The target is an ERCC4 domain-containing protein from Eggerthellaceae.

Target sequence: MALTIIEDTRQQAGKHEAKREWWEREGVAVVRSKLAFGDYALPPAASVDTKMSIAELAMDIDQQHERFRAECAGARDAGCRLVILVENDDGVRDLAGLAAWRESDGQFAARKRAVRRLDGSRLAKACMTMQRRYGVRFEFCAPGEAARRVVEILTEEGRHGRIDA

Starting binder sequence: MKYQKEAIELYRLILKFTKLSPEQRIAAYKAFSEAYDAGEAVDDDGDGDDEELIKEFDEKFEAFEELYEELKEVDEQ

Here is the predicted structure of the unmutated complex.
Amino acid sequence: MALTIIEDTRQQAGKHEAKREWWEREGVAVVRSKLAFGDYALPPAASVDTKMSIAELAMDIDQQHERFRAECAGARDAGCRLVILVENDDGVRDLAGLAAWRESDGQFAARKRAVRRLDGSRLAKACMTMQRRYGVRFEFCAPGEAARRVVEILTEEGRHGRIDA
Amino acid sequence: MKYQKEAIELYRLILKFTKLSPEQRIAAYKAFSEAYDAGEAVDDDGDGDDEELIKEFDEKFEAFEELYEELKEVDEQ
């Protein structure tokens, strides 16, 4: 029986082709529907919200706080598992890595209206607070891993201690 | 969050079901999401008394309730 996941209709079809191509190759069916939580869901209770960079995560925590917090609270109240998957090219693999993360000169310059560098220690503390308050989890991956990690998170395959020695 | 709470409470009952097919799980989540979104519109609209928004919620929630009753029979056999 093939796996079917739901992609939220607010995900622009042309922006996520690499993920869809990976899912197609792996036999993962994708249907599009409006979702209560996250960008991707596997009913009954699993959802993933992707961030395309650490900078995007910071914007949600700092600038789009009301909407992001409402999403997390709603998922908690519904008994749904919400994971925030942060794609990054910085080698950040977990919250400890985020706490030690330093925004590069190039990354800072690319945020043209930025006045201050992003502070990884502060971001990691904010993520930990949200985990405690809402029960959400923050996970991190390289962009090329994201399609696989979404499926693993939704099905919990990567969380069951699979160890390839 | 009066109206969103109603959608949440019904969905939590479905979460206890153990015999639904993947297709039935998807249908339930879609119906939940539609009712939840309609409830958000009512809950965000000042005092939550816009009759058109409430009517929209009532339609989505009734459809969700009908689906719930069907799925309950499936789960019970």
């Amino acid at each position: 029986m093939a796996l079917t996941i739901i992609e939220d209709t607010r995900q622009q079809a042309g922006k996520h082709e690499a993920k869809r191509e990976w899912w197609e190759r792996e036999g993962v069916a994708v249907v599009r529907s409006k979702l209560a939580f996250g960008d991707y869901a596997l009913p009954p209770a699993a959802s993933v919200d992707t961030k395309m960079s650490i900078a995007e995560l910071a914007m949600d925590i700092d600038q789009q706080h009301e909407r992001f917090r409402a999403e997390c609270a709603g998922a908690r109240d519904a008994g749904c598992r919400l994971v925030i998957l942060v794609e990054n090219d910085d080698g950040v693999r977990d919250l400890a890595g985020l706490a030690a993360w330093r925004e590069s000169d190039g990354q800072f310059a690319a945020r043209k209206r930025a006045v201050r560098r992003l502070d990884g220690s502060r971001l990691a503390k904010a993520c930990m607070t949200m985990q405690r308050r809402y029960g959400v989890r923050f996970e991190f991956c390289a962009p090329g891993e994201a399609a696989r990690r979404v499926v693993e998170i939704l099905t919990e395959e990567g969380r069951h201690g699979r160890i390839d020695a | 969050m009066k109206y969103q709470k109603e959608a949440i409470e019904l969905y939590r009952l479905i979460l206890k079901f153990t015999k639904l097919s993947p297709e039935q799980r998807i249908a339930a989540y879609k119906a939940f999401s539609e009712a939840y979104d309609a409830g958000e519109a009512v809950d965000d609209d000042g005092d939550g008394d816009d009759e058109e928004l409430i009517k929209e919620f009532d339609e989505k929630f009734e459809a969700f309730e009908e689906l719930y009753e069907e799925l309950k029979e499936v789960d019970e056999q």

All structures and binding outcomes here were computed rather than measured.

The first step, E9->K in the binder's first helix, ranked better than the starting design and became the incumbent. Neither the glutamate nor the lysine kept a steady contact with the target, so the contacts do not explain why this charge reversal helped.

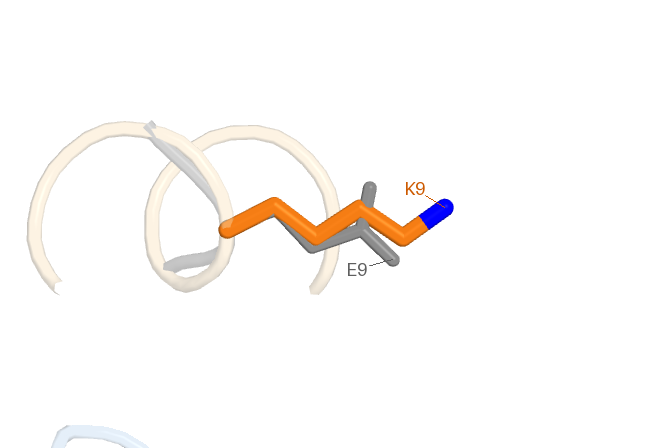
The E9->K site, with the old side chain in gray and the new one in orange; target residues, blue in these close-ups, are too distant to appear. The close-ups each come from a single predicted structure, whose polar contacts are dashed; the text goes by what most predictions agree on, which may be fewer bonds.

S33->Y, in the second helix, was predicted to destabilize the complex severely. The serine had rested against target L35 and A36 and hydrogen-bonded to the A36 backbone. Tyrosine reached target K34 as well but lacked that bond, while binder I26 and F32 lost contacts. A small polar side chain probably suits this close approach to the target loop.

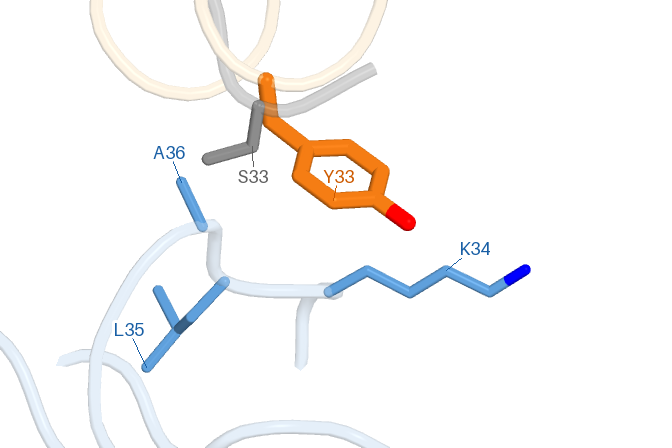
S33->Y beside target K34, L35 and A36.

The calculation strongly disfavored R12->Y. This first-helix arginine had touched target A78 and hydrogen-bonded to the backbone of D77, whereas the variant could not be placed reliably on the target. A rigid ring may be a poor substitute for a long, flexible hydrogen-bond donor.

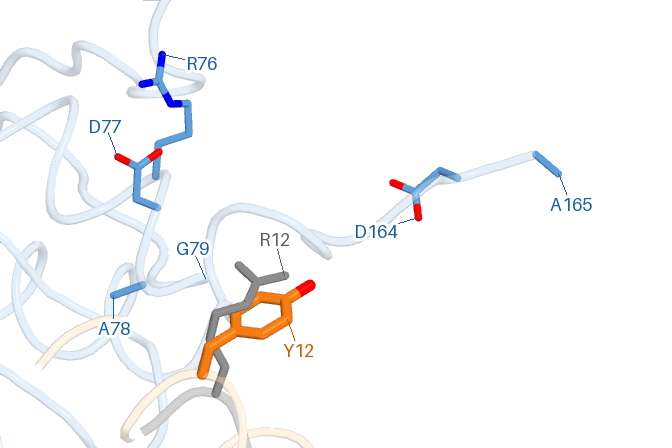
R12->Y with target R76, D77, A78 and G79.

With R12->G/L15->W, predicted affinity was far lower. Glycine gave up the arginine's contacts. Tryptophan, also in the first helix, kept the leucine's contacts with target P44 and G79 and extended to A45, G161 and R162, even hydrogen-bonding to the G161 backbone. Binder R25 and I26, however, lost target P44 and P43, respectively. The added contacts did not rescue the pair, and either swap could be responsible.

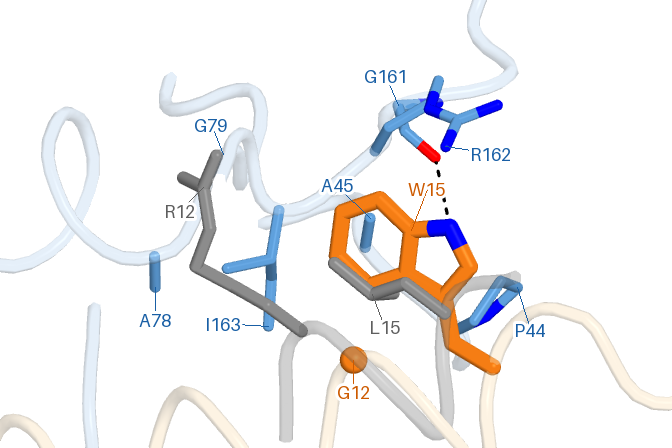
R12->G/L15->W with target P44, A45, A78, G79, G161 and R162.

F32->L ranked far worse than the incumbent. The second-helix phenylalanine had lain against target A36 and F37, and with leucine there the prediction found no dependable binding arrangement. Both residues are hydrophobic, which suggests that the ring's size and flat shape matter.

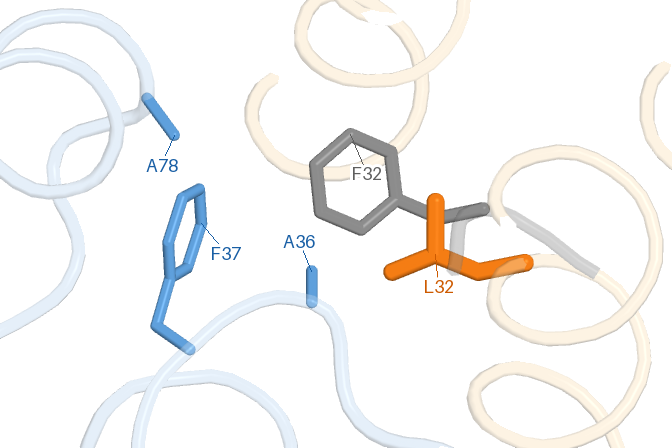
F32->L near target A36, F37 and A78.

Next came R12->H/R25->M, which was heavily disfavored. It replaced both the arginine bonded to target D77 and the second-helix arginine lying against target P44. The binder's placement became too uncertain to read new contacts. The swaps were not separated, although R12 had by now been replaced in several poorly ranked variants.

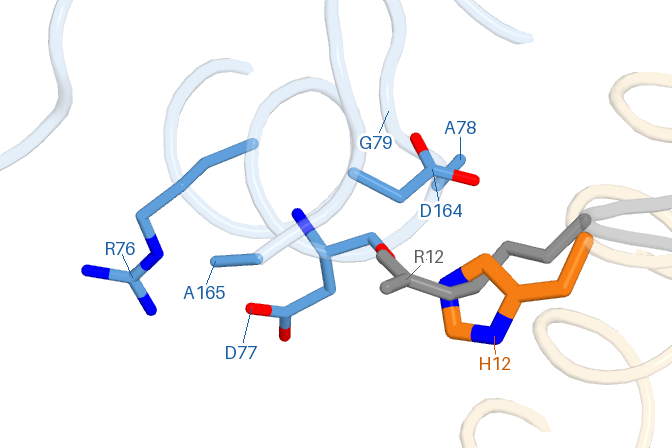
R12->H, laid onto the earlier design's pose, with target R76, D77, A78 and G79.

I8->Y/Y11->V, both in the first helix, was predicted to be strongly destabilizing. I8 had fitted against target D77 and A78, and Y11 had hydrogen-bonded to the backbone of target P44. Again no trustworthy arrangement emerged. Valine cannot make that side-chain bond, and tyrosine may crowd position 8, but their effects cannot be told apart.

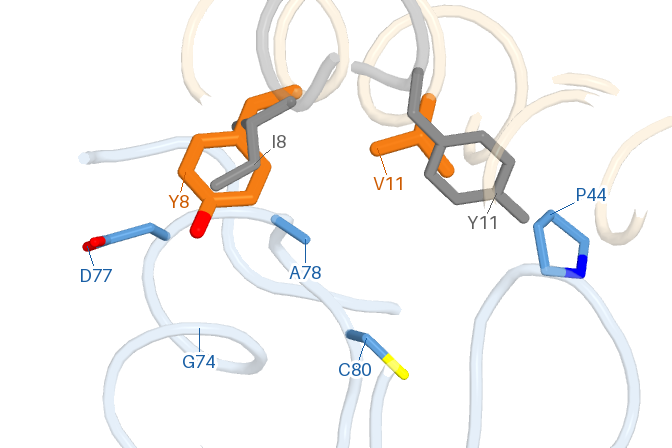
I8->Y/Y11->V with target P44, G74, D77, A78 and C80.

The swap D37->N, in the second helix, ranked better and joined K9 in the incumbent. Aspartate had formed a salt bridge with target K34 in the starting design, but after the first step it merely touched that residue. Asparagine only grazed target K34, L35 and A36. These contacts do not account for the gain, though they suggest that a negative charge was dispensable here.

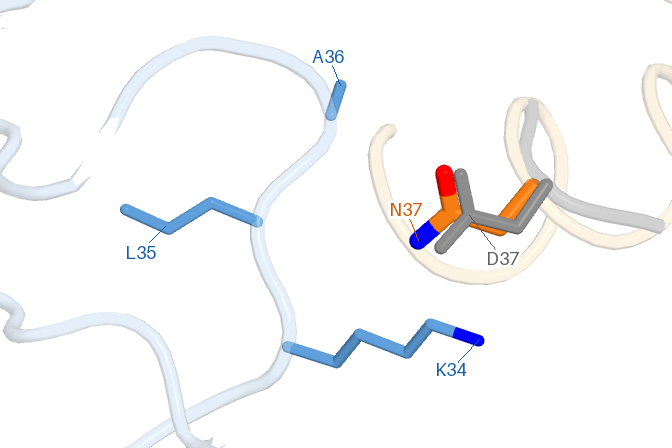
D37->N beside target K34, L35 and A36.

Predicted affinity fell sharply with L15->W/Y29->S. The second-helix tyrosine had covered target L35, A41 and P43, of which serine retained only P43. Tryptophan added target A45 and C80 to the leucine's contacts, while binder R25, I26 and K30 each lost a contact. Stripping a ring from a hydrophobic patch is a plausible cause, but W15 had also appeared in an earlier poor variant and may share the blame.

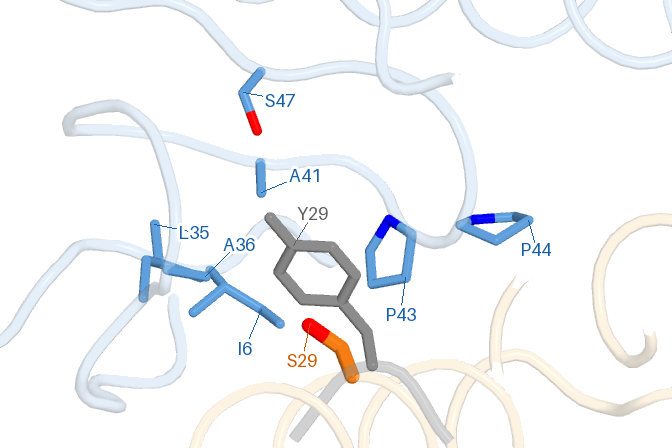
Y29->S with target I6, L35, A41 and P43.

Y29->F/K30->I was favored by the calculation, and both swaps were carried forward. Phenylalanine kept the tyrosine's contacts and added target I6 and F37, while isoleucine touched target S33 as lysine had. Elsewhere, binder F32 reached target A78, and binder N37 gained a hydrogen bond to the target K34 backbone. Dropping the hydroxyl may have let the ring settle into its nonpolar surroundings, although neither swap was tested alone.

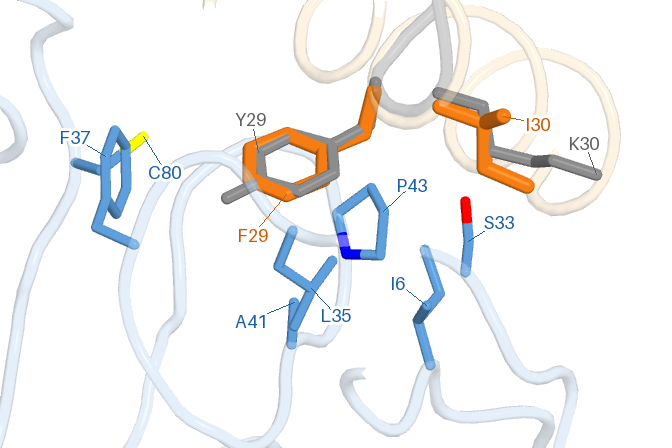
Y29->F/K30->I with target I6, S33, L35, F37, A41 and P43.

R25->Y left the ranking essentially unchanged, and the incumbent stayed. Tyrosine lay against target P43 and P44 just as arginine did. These prolines seem to accept either a ring or the hydrocarbon stretch of an arginine, with little need for its charge.

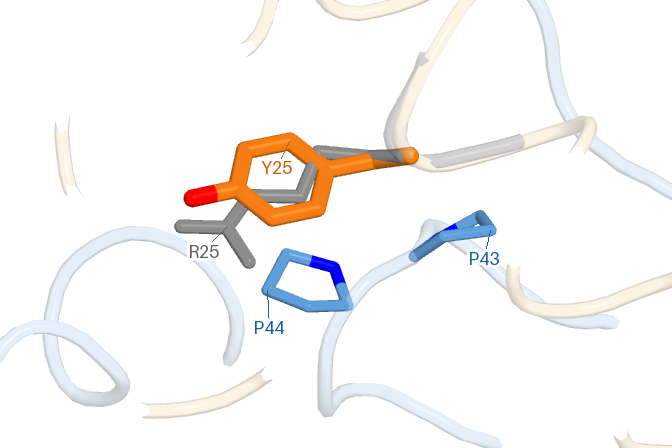
R25->Y beside target P43 and P44.

I26->T/N37->E ranked worse. The second-helix isoleucine had touched target T4, I6 and P43, but the smaller, more polar threonine kept only P43. Glutamate still touched target K34, trading the backbone hydrogen bond for a salt bridge with target R10. Binder F29 also lost target I6 and F37, and binder R25 lost P43. The new charge pair apparently did not make up for these losses.

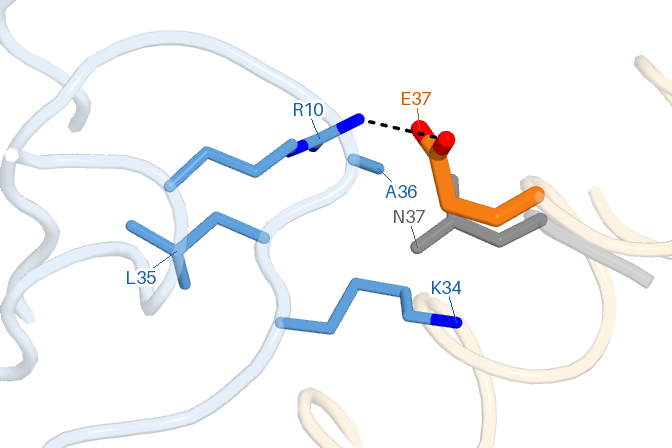
N37->E with target R10, K34, L35 and A36.

For F32->Y, the predicted affinity was much lower. Phenylalanine had nestled against target A36, F37 and A78, which tyrosine only brushed, and binder I8 and R12 both lost A78. The extra hydroxyl may be too bulky or too polar for a site that connects the target's loop and helix.

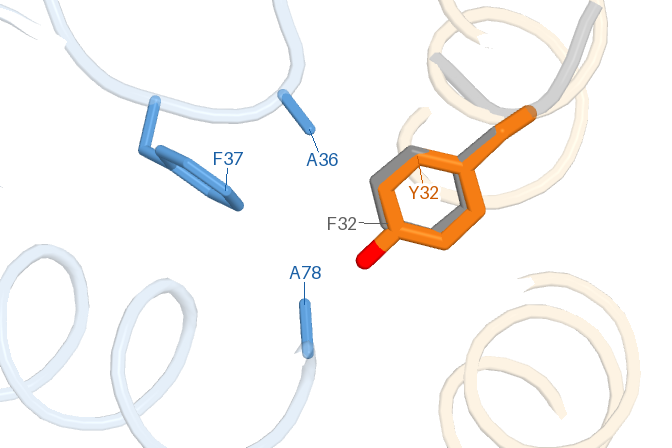
F32->Y near target A36, F37 and A78.

S33->F was predicted to destabilize the complex greatly. The ring touched target L35, A36 and F37 but could not supply the serine's hydrogen bond to the A36 backbone, and binder R12, R25 and I26 lost contacts. Tyrosine had fared similarly, so the likely problem was bulk, the missing bond, or both.

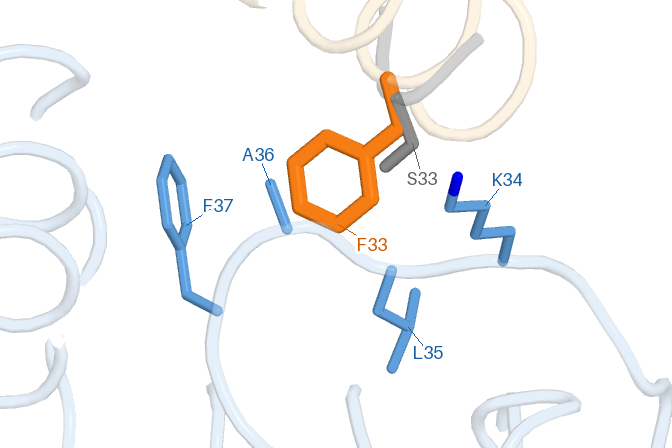
S33->F with target K34, L35, A36 and F37.

The pair F29->M/F32->D ranked far below the incumbent. Methionine held target I6, A41 and P43 and added L42, but let go of L35 and F37. Aspartate made no lasting contact, and binder I8, R12 and L15 each lost one. A short, charged side chain probably suits the nonpolar site at position 32 poorly, though methionine may have contributed.

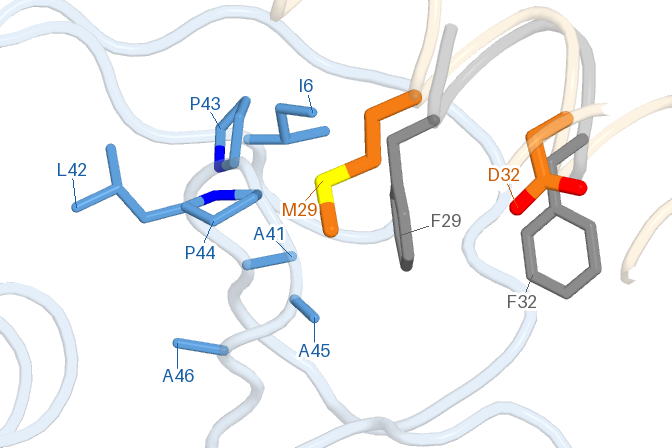
F29->M/F32->D with target I6, A41, L42, P43 and P44.

Y11->W/F29->Q was disfavored. Tryptophan touched target P44 and A78, hydrogen-bonding to the backbone of A78 where tyrosine had bonded to that of P44. Glutamine kept only target I6 and P43 from the phenylalanine's patch, and binder R12, R25 and F32 lost contacts. Thinner hydrophobic coverage could explain the decline, but the tryptophan's own effect remained unknown.

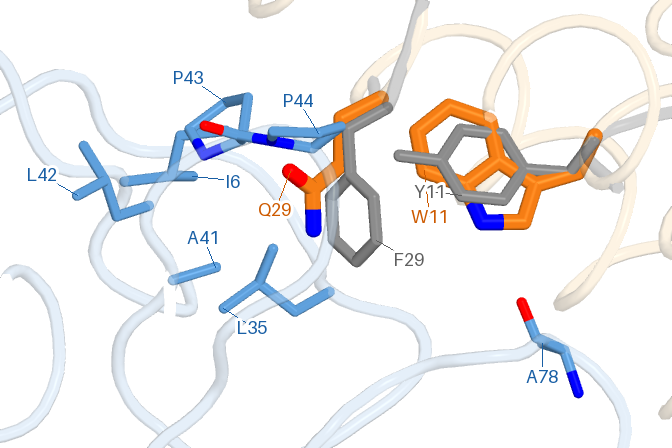
Y11->W/F29->Q with target I6, L35, A41, P43, P44 and A78.

F29->K ranked far worse, and the model could not settle on a placement for the binder. The phenylalanine had been surrounded by target I6, L35, F37, A41 and P43. Lysine would put a charge among these nonpolar residues while removing the ring, and both changes were probably costly.

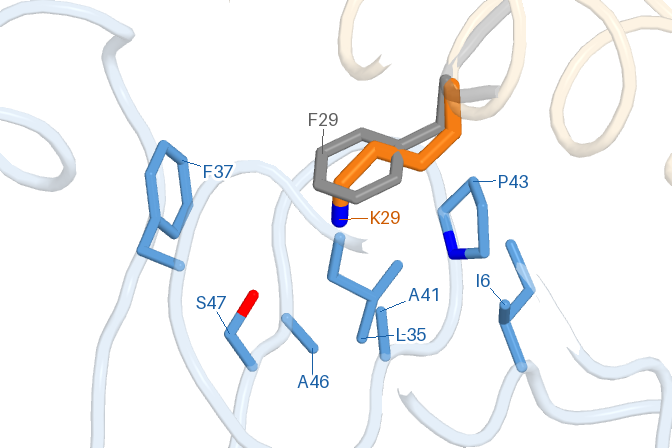
F29->K, laid onto the earlier design's pose, with target I6, L35, F37, A41 and P43.

F32->L, tried again on the updated incumbent, gave a much lower predicted affinity. Leucine held none of the ring's contacts with target A36, F37 and A78. Binder Y11 picked up F37 and A78, and binder L15 reached A45, but binder R25 lost both prolines and I26 lost target I6. The interface seems to have shifted without finding a substitute for the phenylalanine.

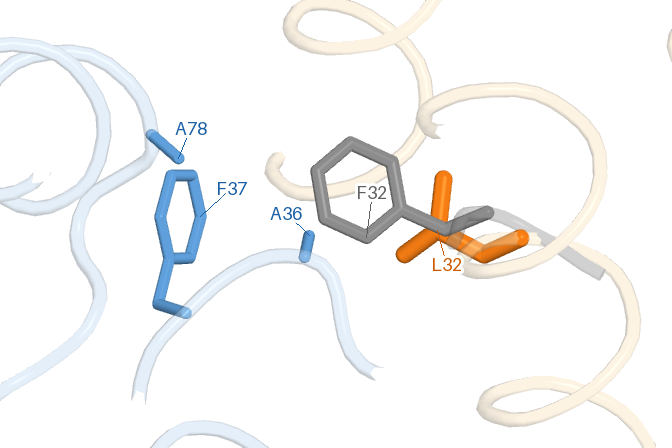
F32->L on the updated incumbent, with target A36, F37 and A78.

The best design overall carried E9->K/Y29->F/K30->I/D37->N. It ranked far better than the start, and its interface was predicted with confidence.

Final binder sequence: MKYQKEAIKLYRLILKFTKLSPEQRIAAFIAFSEAYNAGEAVDDDGDGDDEELIKEFDEKFEAFEELYEELKEVDEQ

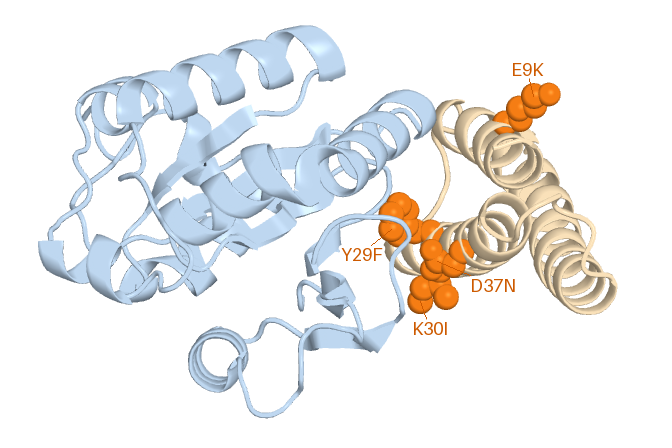
The whole final complex, with the target in pale blue, the binder in pale orange and the side chains that differ from the start as orange spheres.

For this target, the predictions favor a hydrophobic center on the binder's second helix. F29 covers target I6, L35, F37, A41 and P43, with binder I26 beside it, and F32 spans target A36, F37 and A78. Position 32 appears especially selective, since even leucine and tyrosine ranked far worse. At position 29, lysine was strongly disfavored, and serine, glutamine and methionine appeared only in pairs that ranked worse.

Around that center, the predictions favor side chains that hydrogen-bond to the target's backbone: a small serine at 33 for A36, a long arginine at 12 for D77, and a neutral asparagine at 37 for K34. Binder Y11 bonds to target P44 in the same way, and I8 and L15 add nonpolar contact, although these three were changed only in pairs. Position 25 accepts arginine or tyrosine, I30 was favored only together with F29, and K9 helped for reasons the contacts do not show.

The calculations argue against aromatic bulk at 33, replacing R12 or F32, and placing charge in the hydrophobic center. They also caution against trading established contacts for new ones, since neither a far-reaching tryptophan nor a fresh salt bridge rescued a variant that had lost contacts elsewhere.